Designing a nanobody against a Polyangium helix-turn-helix protein

An arginine-rich, largely helical surface poses a mixed chemical problem. Each arginine offers a positive charge, hydrogen-bond donors and a stretch of hydrocarbon, and nonpolar residues lie among them. The target here, a helix-turn-helix protein from Polyangium, presents such a surface to a nanobody binder.

Target sequence: MSEHEKEPPSTPAVLTDEQAARVRERLERFARGTSVRIAARSLGYARRYMHAVIAGEIRPSVHFAAQVARVTRVDLAALLGLPGAAP

Starting nanobody: QVQLQESGGGLVQAGGSLRLSCAASGRTSSIPVMGWFRQAPGKEREFVAAIVRVNGFTNYADSVKGRFTISRDNAKNTVYLQMNSLKPEDTAVYYCAAFSLDYSPEEERYWGQGTQVTVSS

Predicted structure:
């Protein structure tokens, strides 16, 4: 790790490929709309980790998805595309 | 669907201070980040500062770090930019910015009209 950001959390559950793609898209938009630096600091993760998630080199955890949802102000269920979720 | 209203600009002597305000209205519940950019005559608009709504994390351009402070009042949907130790090179139109991720990428950036800050030597 090149940064002193928060360590990746333990992996309690696995997102589906579609759910992971939704998380990556939201993260990409947040980073493009602000900056990679602001996005990484906001999530408490290193820039390198952020790039790896975006590039598909690592799969985002449910915990990471929850942080993306919280920081970008959307319900986690809506972010993941779960049935009946409100936007 | 978001409207931004800046205030607090003006003329100030070098070394002085100003406080800018930006009130957001409309659909503000889904704005994760607000901030400030500036544009001097003949230059491109540049990032100044940003604050993340949910946790208050801030980021600053190197040129203003230590002199400017961004803060928020979430109840009023308002961000502030306290500008201390102002220099002539801080002279610019300052724009409030909001980023909303509720809409397509073409509609995610909102800008205020801008407020002039002029720092005389």
């Amino acid at each position: 790790m090149s940064e002193h950001e928060k360590e990746p959390p333990s992996t309690p559950a696995v997102l589906t490929d579609e759910q992971a793609a939704r998380v990556r898209e939201r993260l990409e938009r947040f980073a493009r709309g602000t900056s990679v630096r602001i996005a990484a600091r906001s999530l408490g993760y290193a820039r390198r980790y952020m790039h790896a998630v975006i590039a598909g080199e690592i799969r985002p955890s449910v915990h990471f998805a929850a942080q993306v949802a919280r920081v970008t102000r959307v319900d986690l269920a809506a972010l993941l595309g779960l049935p009946g979720a409100a936007p | 669907q978001v409207q931004l209203q800046e205030s607090g600009g003006g003329l100030v002597q070098a070394g002085g201070s100003l406080r800018l305000s930006c009130a957001a209205s409309g659909r503000t519940s889904s704005i994760p980040v607000m901030g400030w950019f500036r544009q001097a005559p003949g230059k491109e608009r540049e990032f100044v500062a940003a604050i993340v709504r949910v946790n208050g994390f801030t980021n600053y351009a190197d040129s203003v770090k230590g002199r400017f402070t961004i803060s928020r009042d979430n109840a009023k949907n308002t961000v502030y930019l306290q500008m201390n130790s102002l220099k002539p090179e801080d002279t610019a139109v300052y724009y409030c910015a909001a980023f909303s991720l509720d809409y397509s990428p073409e509609e995610e950036r909102y800008w205020g009209q801008g407020t002039q800050v002029t720092v005389s030597s």

All structures, and all gains or losses in binding, are computed rather than measured. Numbering runs sequentially along each chain, without an antibody scheme. Each variant is built on the current lead, the best design so far, and compared with it. Substitutions lie in the binder's recognition loops, CDR1, CDR2 and CDR3.

1. What does p.Leu101Tyr do in CDR3 of the starting design, which cannot be placed reliably on the target? Prediction: Computed affinity is lower. The variant has no dependable placement either, so contacts cannot explain the drop. The starting design stays.

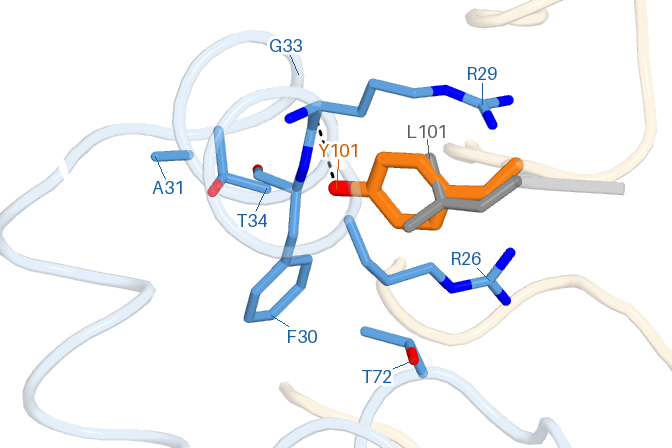
Binder p.Leu101Tyr, with the old side chain gray, the new one orange and target residues, including Arg26, Arg29 and Phe30, blue. The close-ups each come from a single predicted structure, whose polar contacts are dashed; only those that persist from model to model count as bonds in the text.

2. What follows from p.Arg53Met in CDR2, where the arginine has no assignable contacts? Prediction: Modelled binding is improved, and this becomes the current lead. The complex now has a credible arrangement, with Met53 grazing target Arg73. Removing a positive charge may ease the approach to this basic surface.

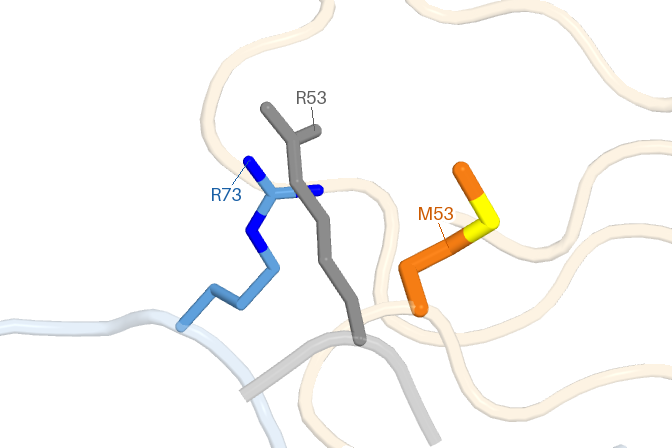
Binder p.Arg53Met with target Arg73.

3. Binder Phe99 in CDR3 rests against target Arg29 and Gly33; how does p.Phe99Ile fare? Prediction: Expected binding is essentially unchanged, and phenylalanine stays. Ile99 keeps only the Gly33 contact, suggesting that the ring's contact with Arg29 adds little.

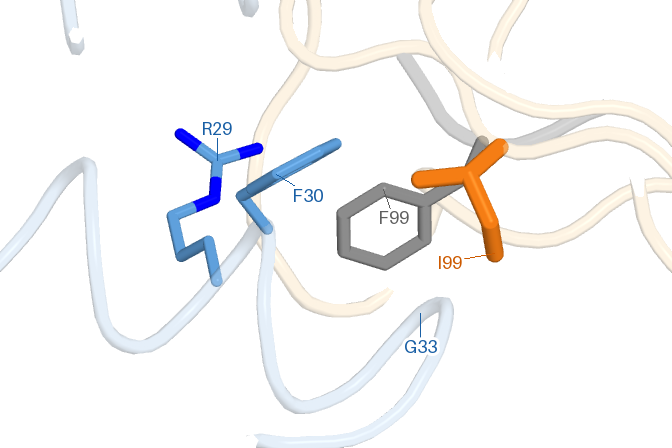
Binder p.Phe99Ile with target Arg29, Phe30 and Gly33.

4. Binder Glu108 in CDR3 forms salt bridges with target Arg29 and Arg32; what does p.Glu108Trp do? Prediction: Computed affinity rises, and the substitution is kept. Trp108 only brushes target Gly33, while the backbone hydrogen bond of binder Leu101 moves from target Arg26 to Arg29. Binder Asn59 loses its bond to target Arg37, and binder Phe99 leaves Arg29. The gain may reflect a reseating of the interface.

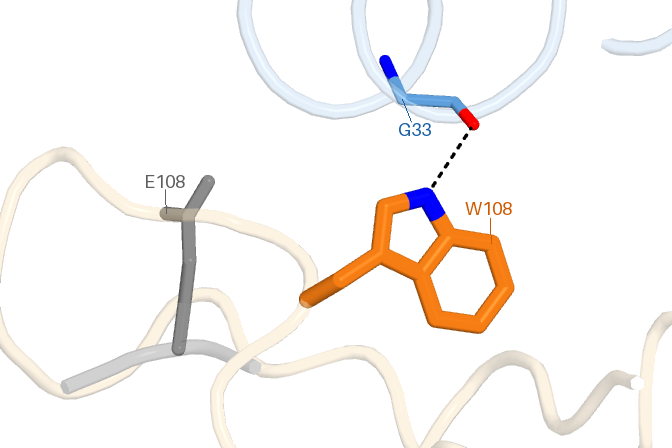
Binder p.Glu108Trp with target Gly33, the old binder overlaid on the new pose.

5. What happens when p.Trp108Arg replaces the ring that skims target Gly33? Prediction: Modelled affinity falls sharply, so tryptophan remains. The binder can no longer be placed with confidence, plausibly because nearby target arginines repel the added charge.

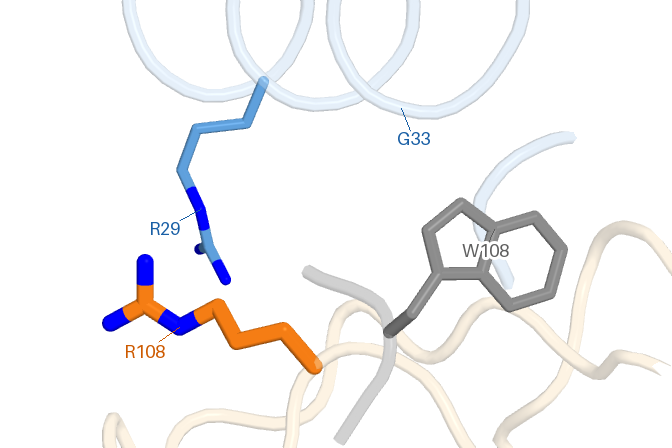
Binder p.Trp108Arg with target Arg29 and Gly33.

6. Binder Ile31 in CDR1 hydrogen-bonds through its backbone to target Arg73, while Pro105 in CDR3 has no lasting contact; how does p.Ile31Phe + p.Pro105Trp fare? Prediction: Computed binding is reduced, and both are dropped. Phe31 keeps the bond and Trp105 stays unengaged. Binder Asn59 regains target Arg37, but binder Ser29 loses its backbone bond to Arg73, a possible cost that either substitution could cause.

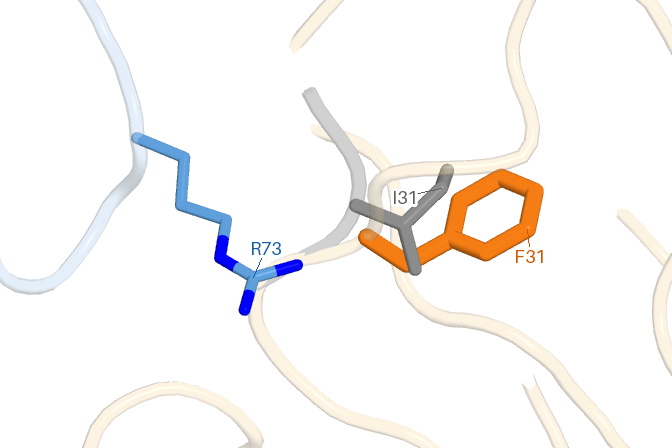
Binder p.Ile31Phe with target Arg73.

7. Binder Leu101 nestles among target Arg26, Arg29, Phe30 and Thr72; what does p.Leu101His do? Prediction: It is expected to diminish binding, so leucine stays. His101 keeps these neighbours but loses the backbone hydrogen bond to Arg29. Together with the tyrosine result, this suggests that the spot suits an aliphatic side chain better than a polar ring.

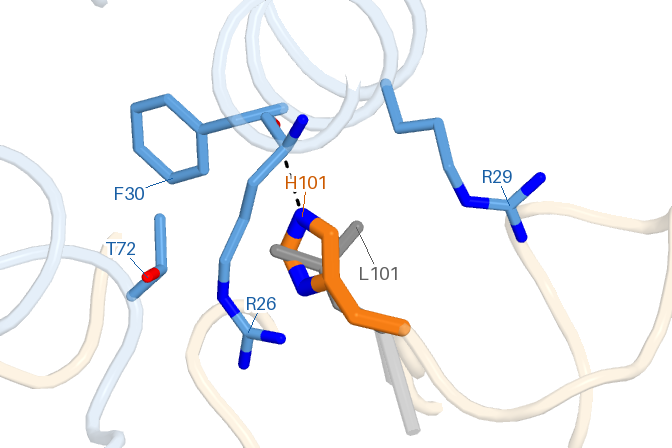
Binder p.Leu101His with target Arg26, Arg29, Phe30 and Thr72.

8. Thr28 in CDR1 grazes target Arg73, and Val52 in CDR2 lightly meets target Phe30, Ile38, Ser42 and Val71; what follows from p.Thr28Trp + p.Val52Gln? Prediction: Modelled affinity is much lower, and the pair is discarded. No reliable complex emerges. Glutamine may fit poorly in mostly nonpolar surroundings, though the bulky tryptophan could also be responsible.

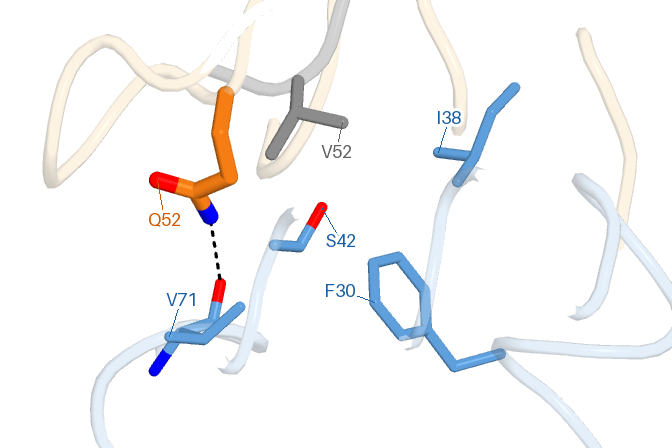
Binder p.Val52Gln with target Phe30, Ile38, Ser42 and Val71.

9. How does p.Trp108Tyr fare, given the tryptophan's faint contact with target Gly33? Prediction: Computed affinity falls, and the current lead stands. Tyr108 lies against target Arg29 and hydrogen-bonds to target Arg32. These added contacts do not explain the loss.

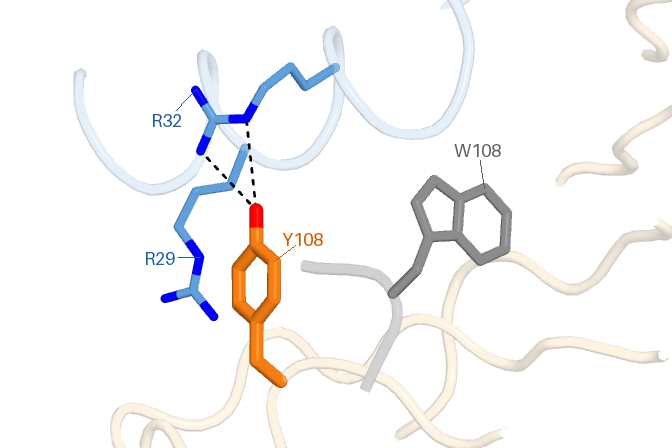
Binder p.Trp108Tyr with target Arg29 and Arg32, the old binder overlaid on the new pose.

10. Ser30 in CDR1 skims target Thr72 and Arg73, while Arg109 in CDR3 has no stable target partner; what does p.Ser30Arg + p.Arg109Tyr do? Prediction: The pair is expected to boost binding and is carried forward. Arg30 sits near the like-charged target Arg26, and Tyr109 remains unengaged. The benefit may be indirect: binder Pro32 now meets target Arg73, while binder Glu107 and the backbone of binder Tyr103 gain contacts with target Arg29. Neither substitution can be credited alone.

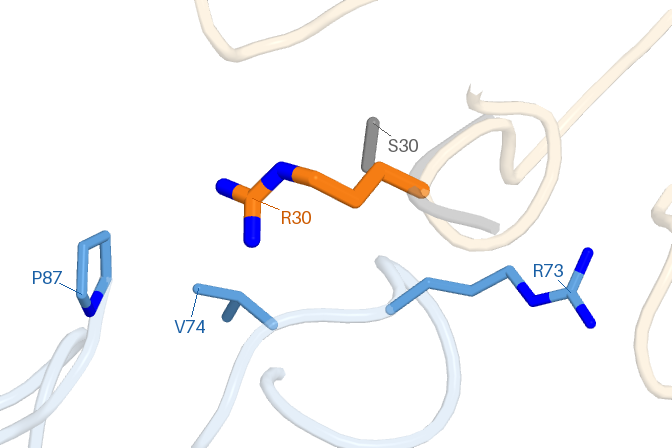
Binder p.Ser30Arg with target Arg73, Val74 and Pro87.

11. Glu106 in CDR3 just reaches target Arg29; what happens with p.Glu106Trp? Prediction: Modelled binding is greatly reduced, so glutamate stays. Trp106 presses against Arg29, but that contact probably cannot replace a negative charge near so many arginines.

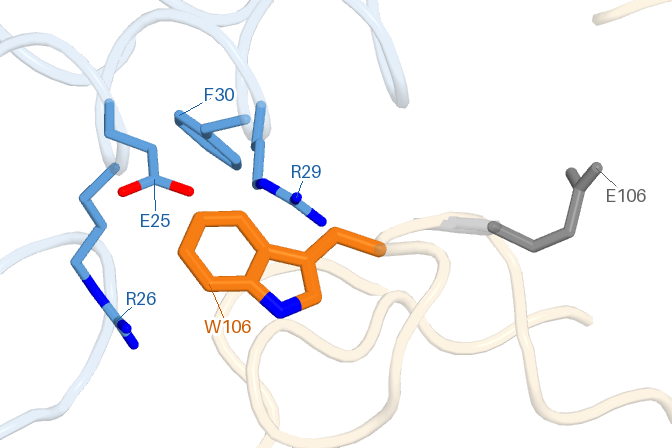
Binder p.Glu106Trp with target Glu25, Arg26, Arg29 and Phe30, the old binder overlaid on the new pose.

12. Phe57 in CDR2 leans on target Arg41 and Ser42; how does p.Phe57Ile fare? Prediction: Computed affinity is higher, making this the current lead. Ile57 keeps both contacts and adds target Ile38, and binder Asn55 hydrogen-bonds to the Ser42 backbone. The smaller, branched side chain seems to fit this helix better, although binder Ser29 and Pro32 lose contacts with target Arg73.

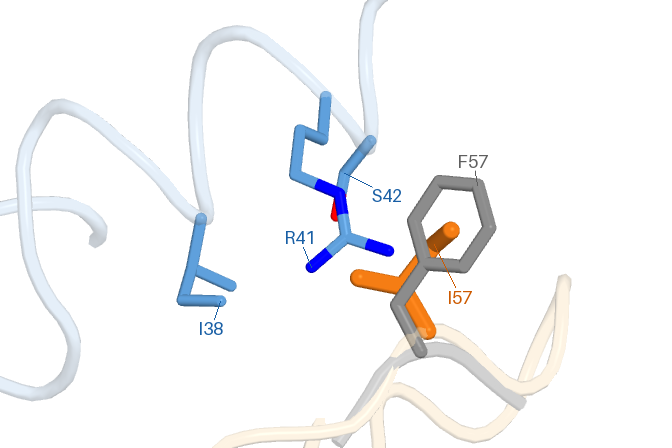
Binder p.Phe57Ile with target Ile38, Arg41 and Ser42.

13. Pro32 in CDR1 rests on target Thr72, while Glu107 in CDR3 touches target Gly33 and salt-bridges target Arg29 and Arg32; what follows from p.Pro32Ala + p.Glu107Lys? Prediction: Expected affinity falls steeply, and neither is kept. Ala32 still meets Thr72, but Lys107 disengages and binder Ile57 loses target Ile38. Charge reversal is a likely cause, though it is not tested alone.

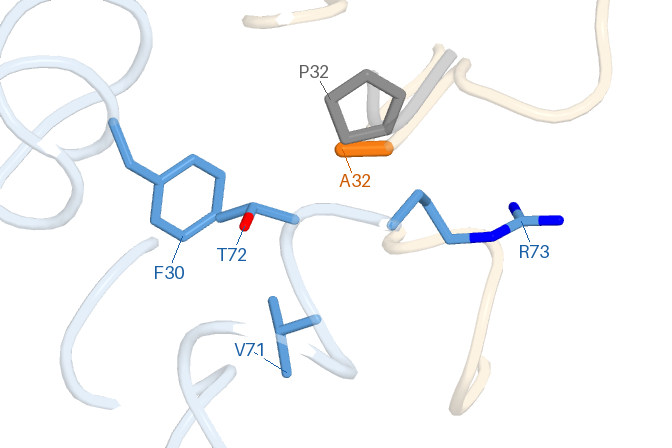
Binder p.Pro32Ala with target Phe30, Val71, Thr72 and Arg73.

14. Binder Thr28 brushes target Arg73, and binder Trp108 now hydrogen-bonds to the backbone of target Gly33; what does p.Thr28Tyr + p.Trp108Leu do? Prediction: Computed binding is strongly reduced, leaving the current lead in place. Tyr28 finds no steady partner, Leu108 makes only glancing contacts, and binder Glu107 and Ile57 lose target Arg29 and Ile38, respectively. New hydrogen bonds from binder Asn77 and Tyr109 apparently fail to compensate. Either substitution may contribute.

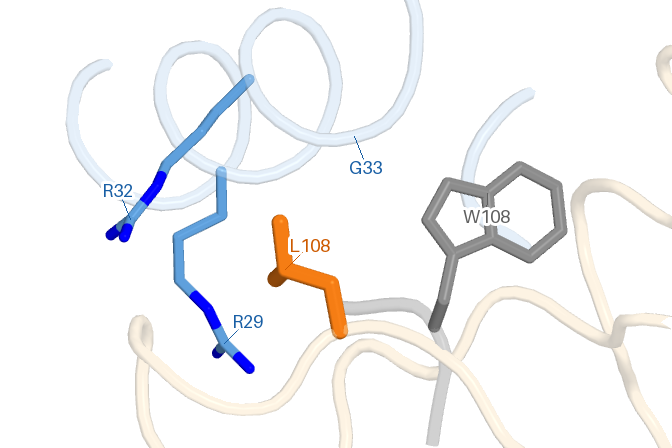
Binder p.Trp108Leu with target Arg29, Arg32 and Gly33.

15. Binder Phe99 now lies against target Phe30, Gly33 and Thr34; what happens with p.Phe99Leu? Prediction: Modelled affinity rises, and leucine is adopted. Leu99 retains only Gly33, while binder Glu107 settles against target Arg32. A smaller side chain may give the loop room, but isoleucine is neutral in an earlier lead, so shape or context probably matters too.

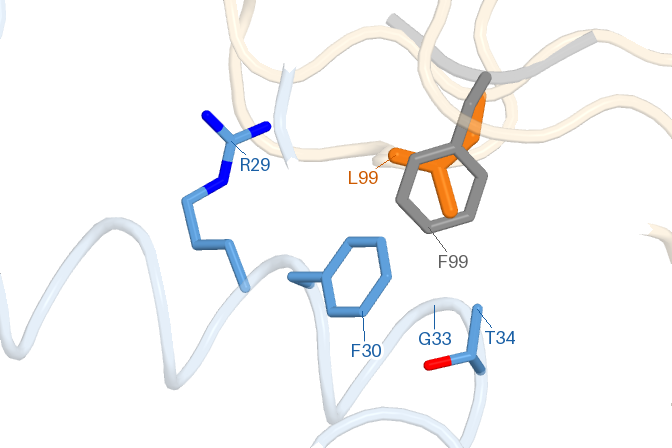
Binder p.Phe99Leu with target Arg29, Phe30, Gly33 and Thr34.

16. Binder Pro32 contacts target Thr72, and binder Glu106 grazes target Arg29; how does p.Pro32Tyr + p.Glu106Lys fare? Prediction: The pair is expected to diminish binding severely and is set aside. The binder's placement becomes uncertain. Crowding by tyrosine, repulsion of lysine, or both could be responsible.

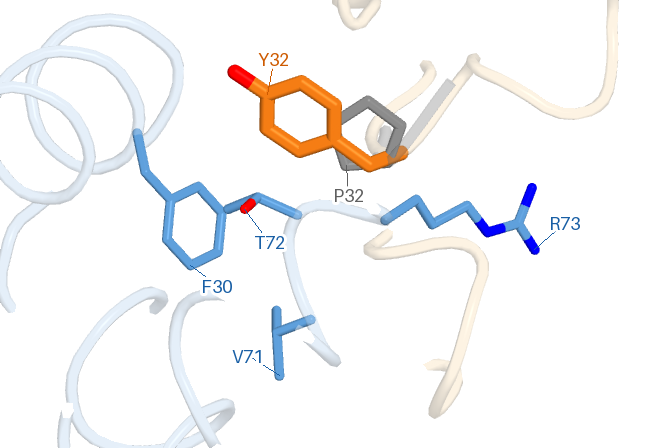
Binder p.Pro32Tyr with target Phe30, Val71, Thr72 and Arg73.

17. Ser104 in CDR3 lightly touches target Arg29; what does p.Ser104Thr do? Prediction: Computed binding is about the same, and serine is retained. Thr104 makes the same faint contact, so its extra methyl group seems to matter little.

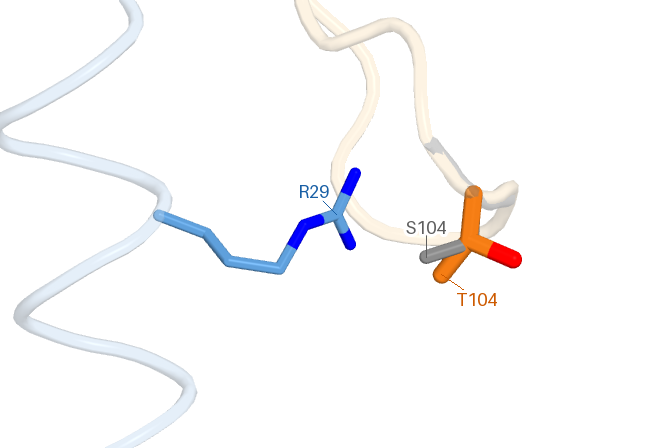
Binder p.Ser104Thr with target Arg29.

18. With binder Trp108 bonded to the backbone of target Gly33, what does p.Trp108Arg do in the current lead? Prediction: Modelled affinity is lower, and tryptophan stays. Arg108 sits near target Arg32, and binder Glu107 loses its salt bridge to target Arg29, although binder Tyr109 picks up Gly33. Charge repulsion is again a likely reason.

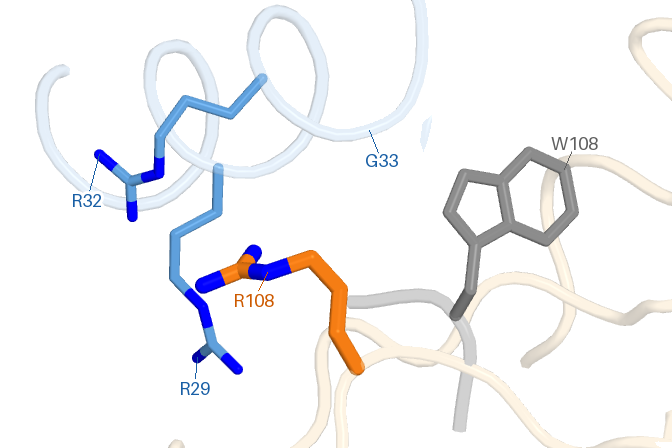
Binder p.Trp108Arg with target Arg29, Arg32 and Gly33.

The best design overall is variant 15, carrying p.Ser30Arg + p.Arg53Met + p.Phe57Ile + p.Phe99Leu + p.Glu108Trp + p.Arg109Tyr. Its predicted affinity is far higher than that of the starting design, and its interface is modelled with confidence.

Final nanobody: QVQLQESGGGLVQAGGSLRLSCAASGRTSRIPVMGWFRQAPGKEREFVAAIVMVNGITNYADSVKGRFTISRDNAKNTVYLQMNSLKPEDTAVYYCAALSLDYSPEEWYYWGQGTQVTVSS

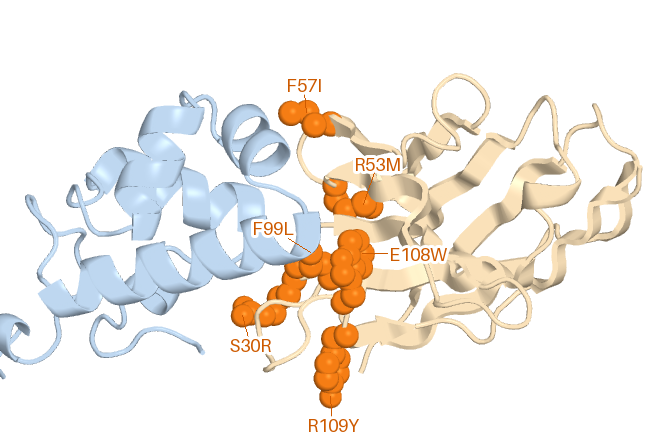
The final complex, with the target pale blue, the binder pale orange and side chains that differ from the start as orange spheres.

What does this target want from a binder? In CDR3, the predictions favor acidic residues alongside nonpolar ones. Binder Asp102 pairs with target Arg26, and binder Glu107 with target Arg29 and Arg32; glutamate is also preferred at binder position 106 despite little contact. Binder Leu101 fits among target Arg26, Arg29, Phe30 and Thr72, while binder Leu99 and Trp108 meet target Gly33. Acid is not favored everywhere, since tryptophan outperforms a salt-bridging glutamate at position 108.

In CDR2, the predictions favor uncharged Met53 and branched Ile57, the latter against target Ile38, Arg41 and Ser42. Binder Val54 covers target Val71 and Arg73, and binder Asn59 hydrogen-bonds to target Arg37. In CDR1, the backbones of Ser29 and Ile31 hold target Arg73, while the binder's compact Pro32 and Val33 supply nonpolar contact.

The predictions disfavor arginine at binder positions 53 and 108, tyrosine at 108, polar rings at 101 and tryptophan at 106. Lysine at 106 or 107, glutamine at 52 and large aromatics at 28 or 32 also look risky, though that evidence comes only from paired substitutions.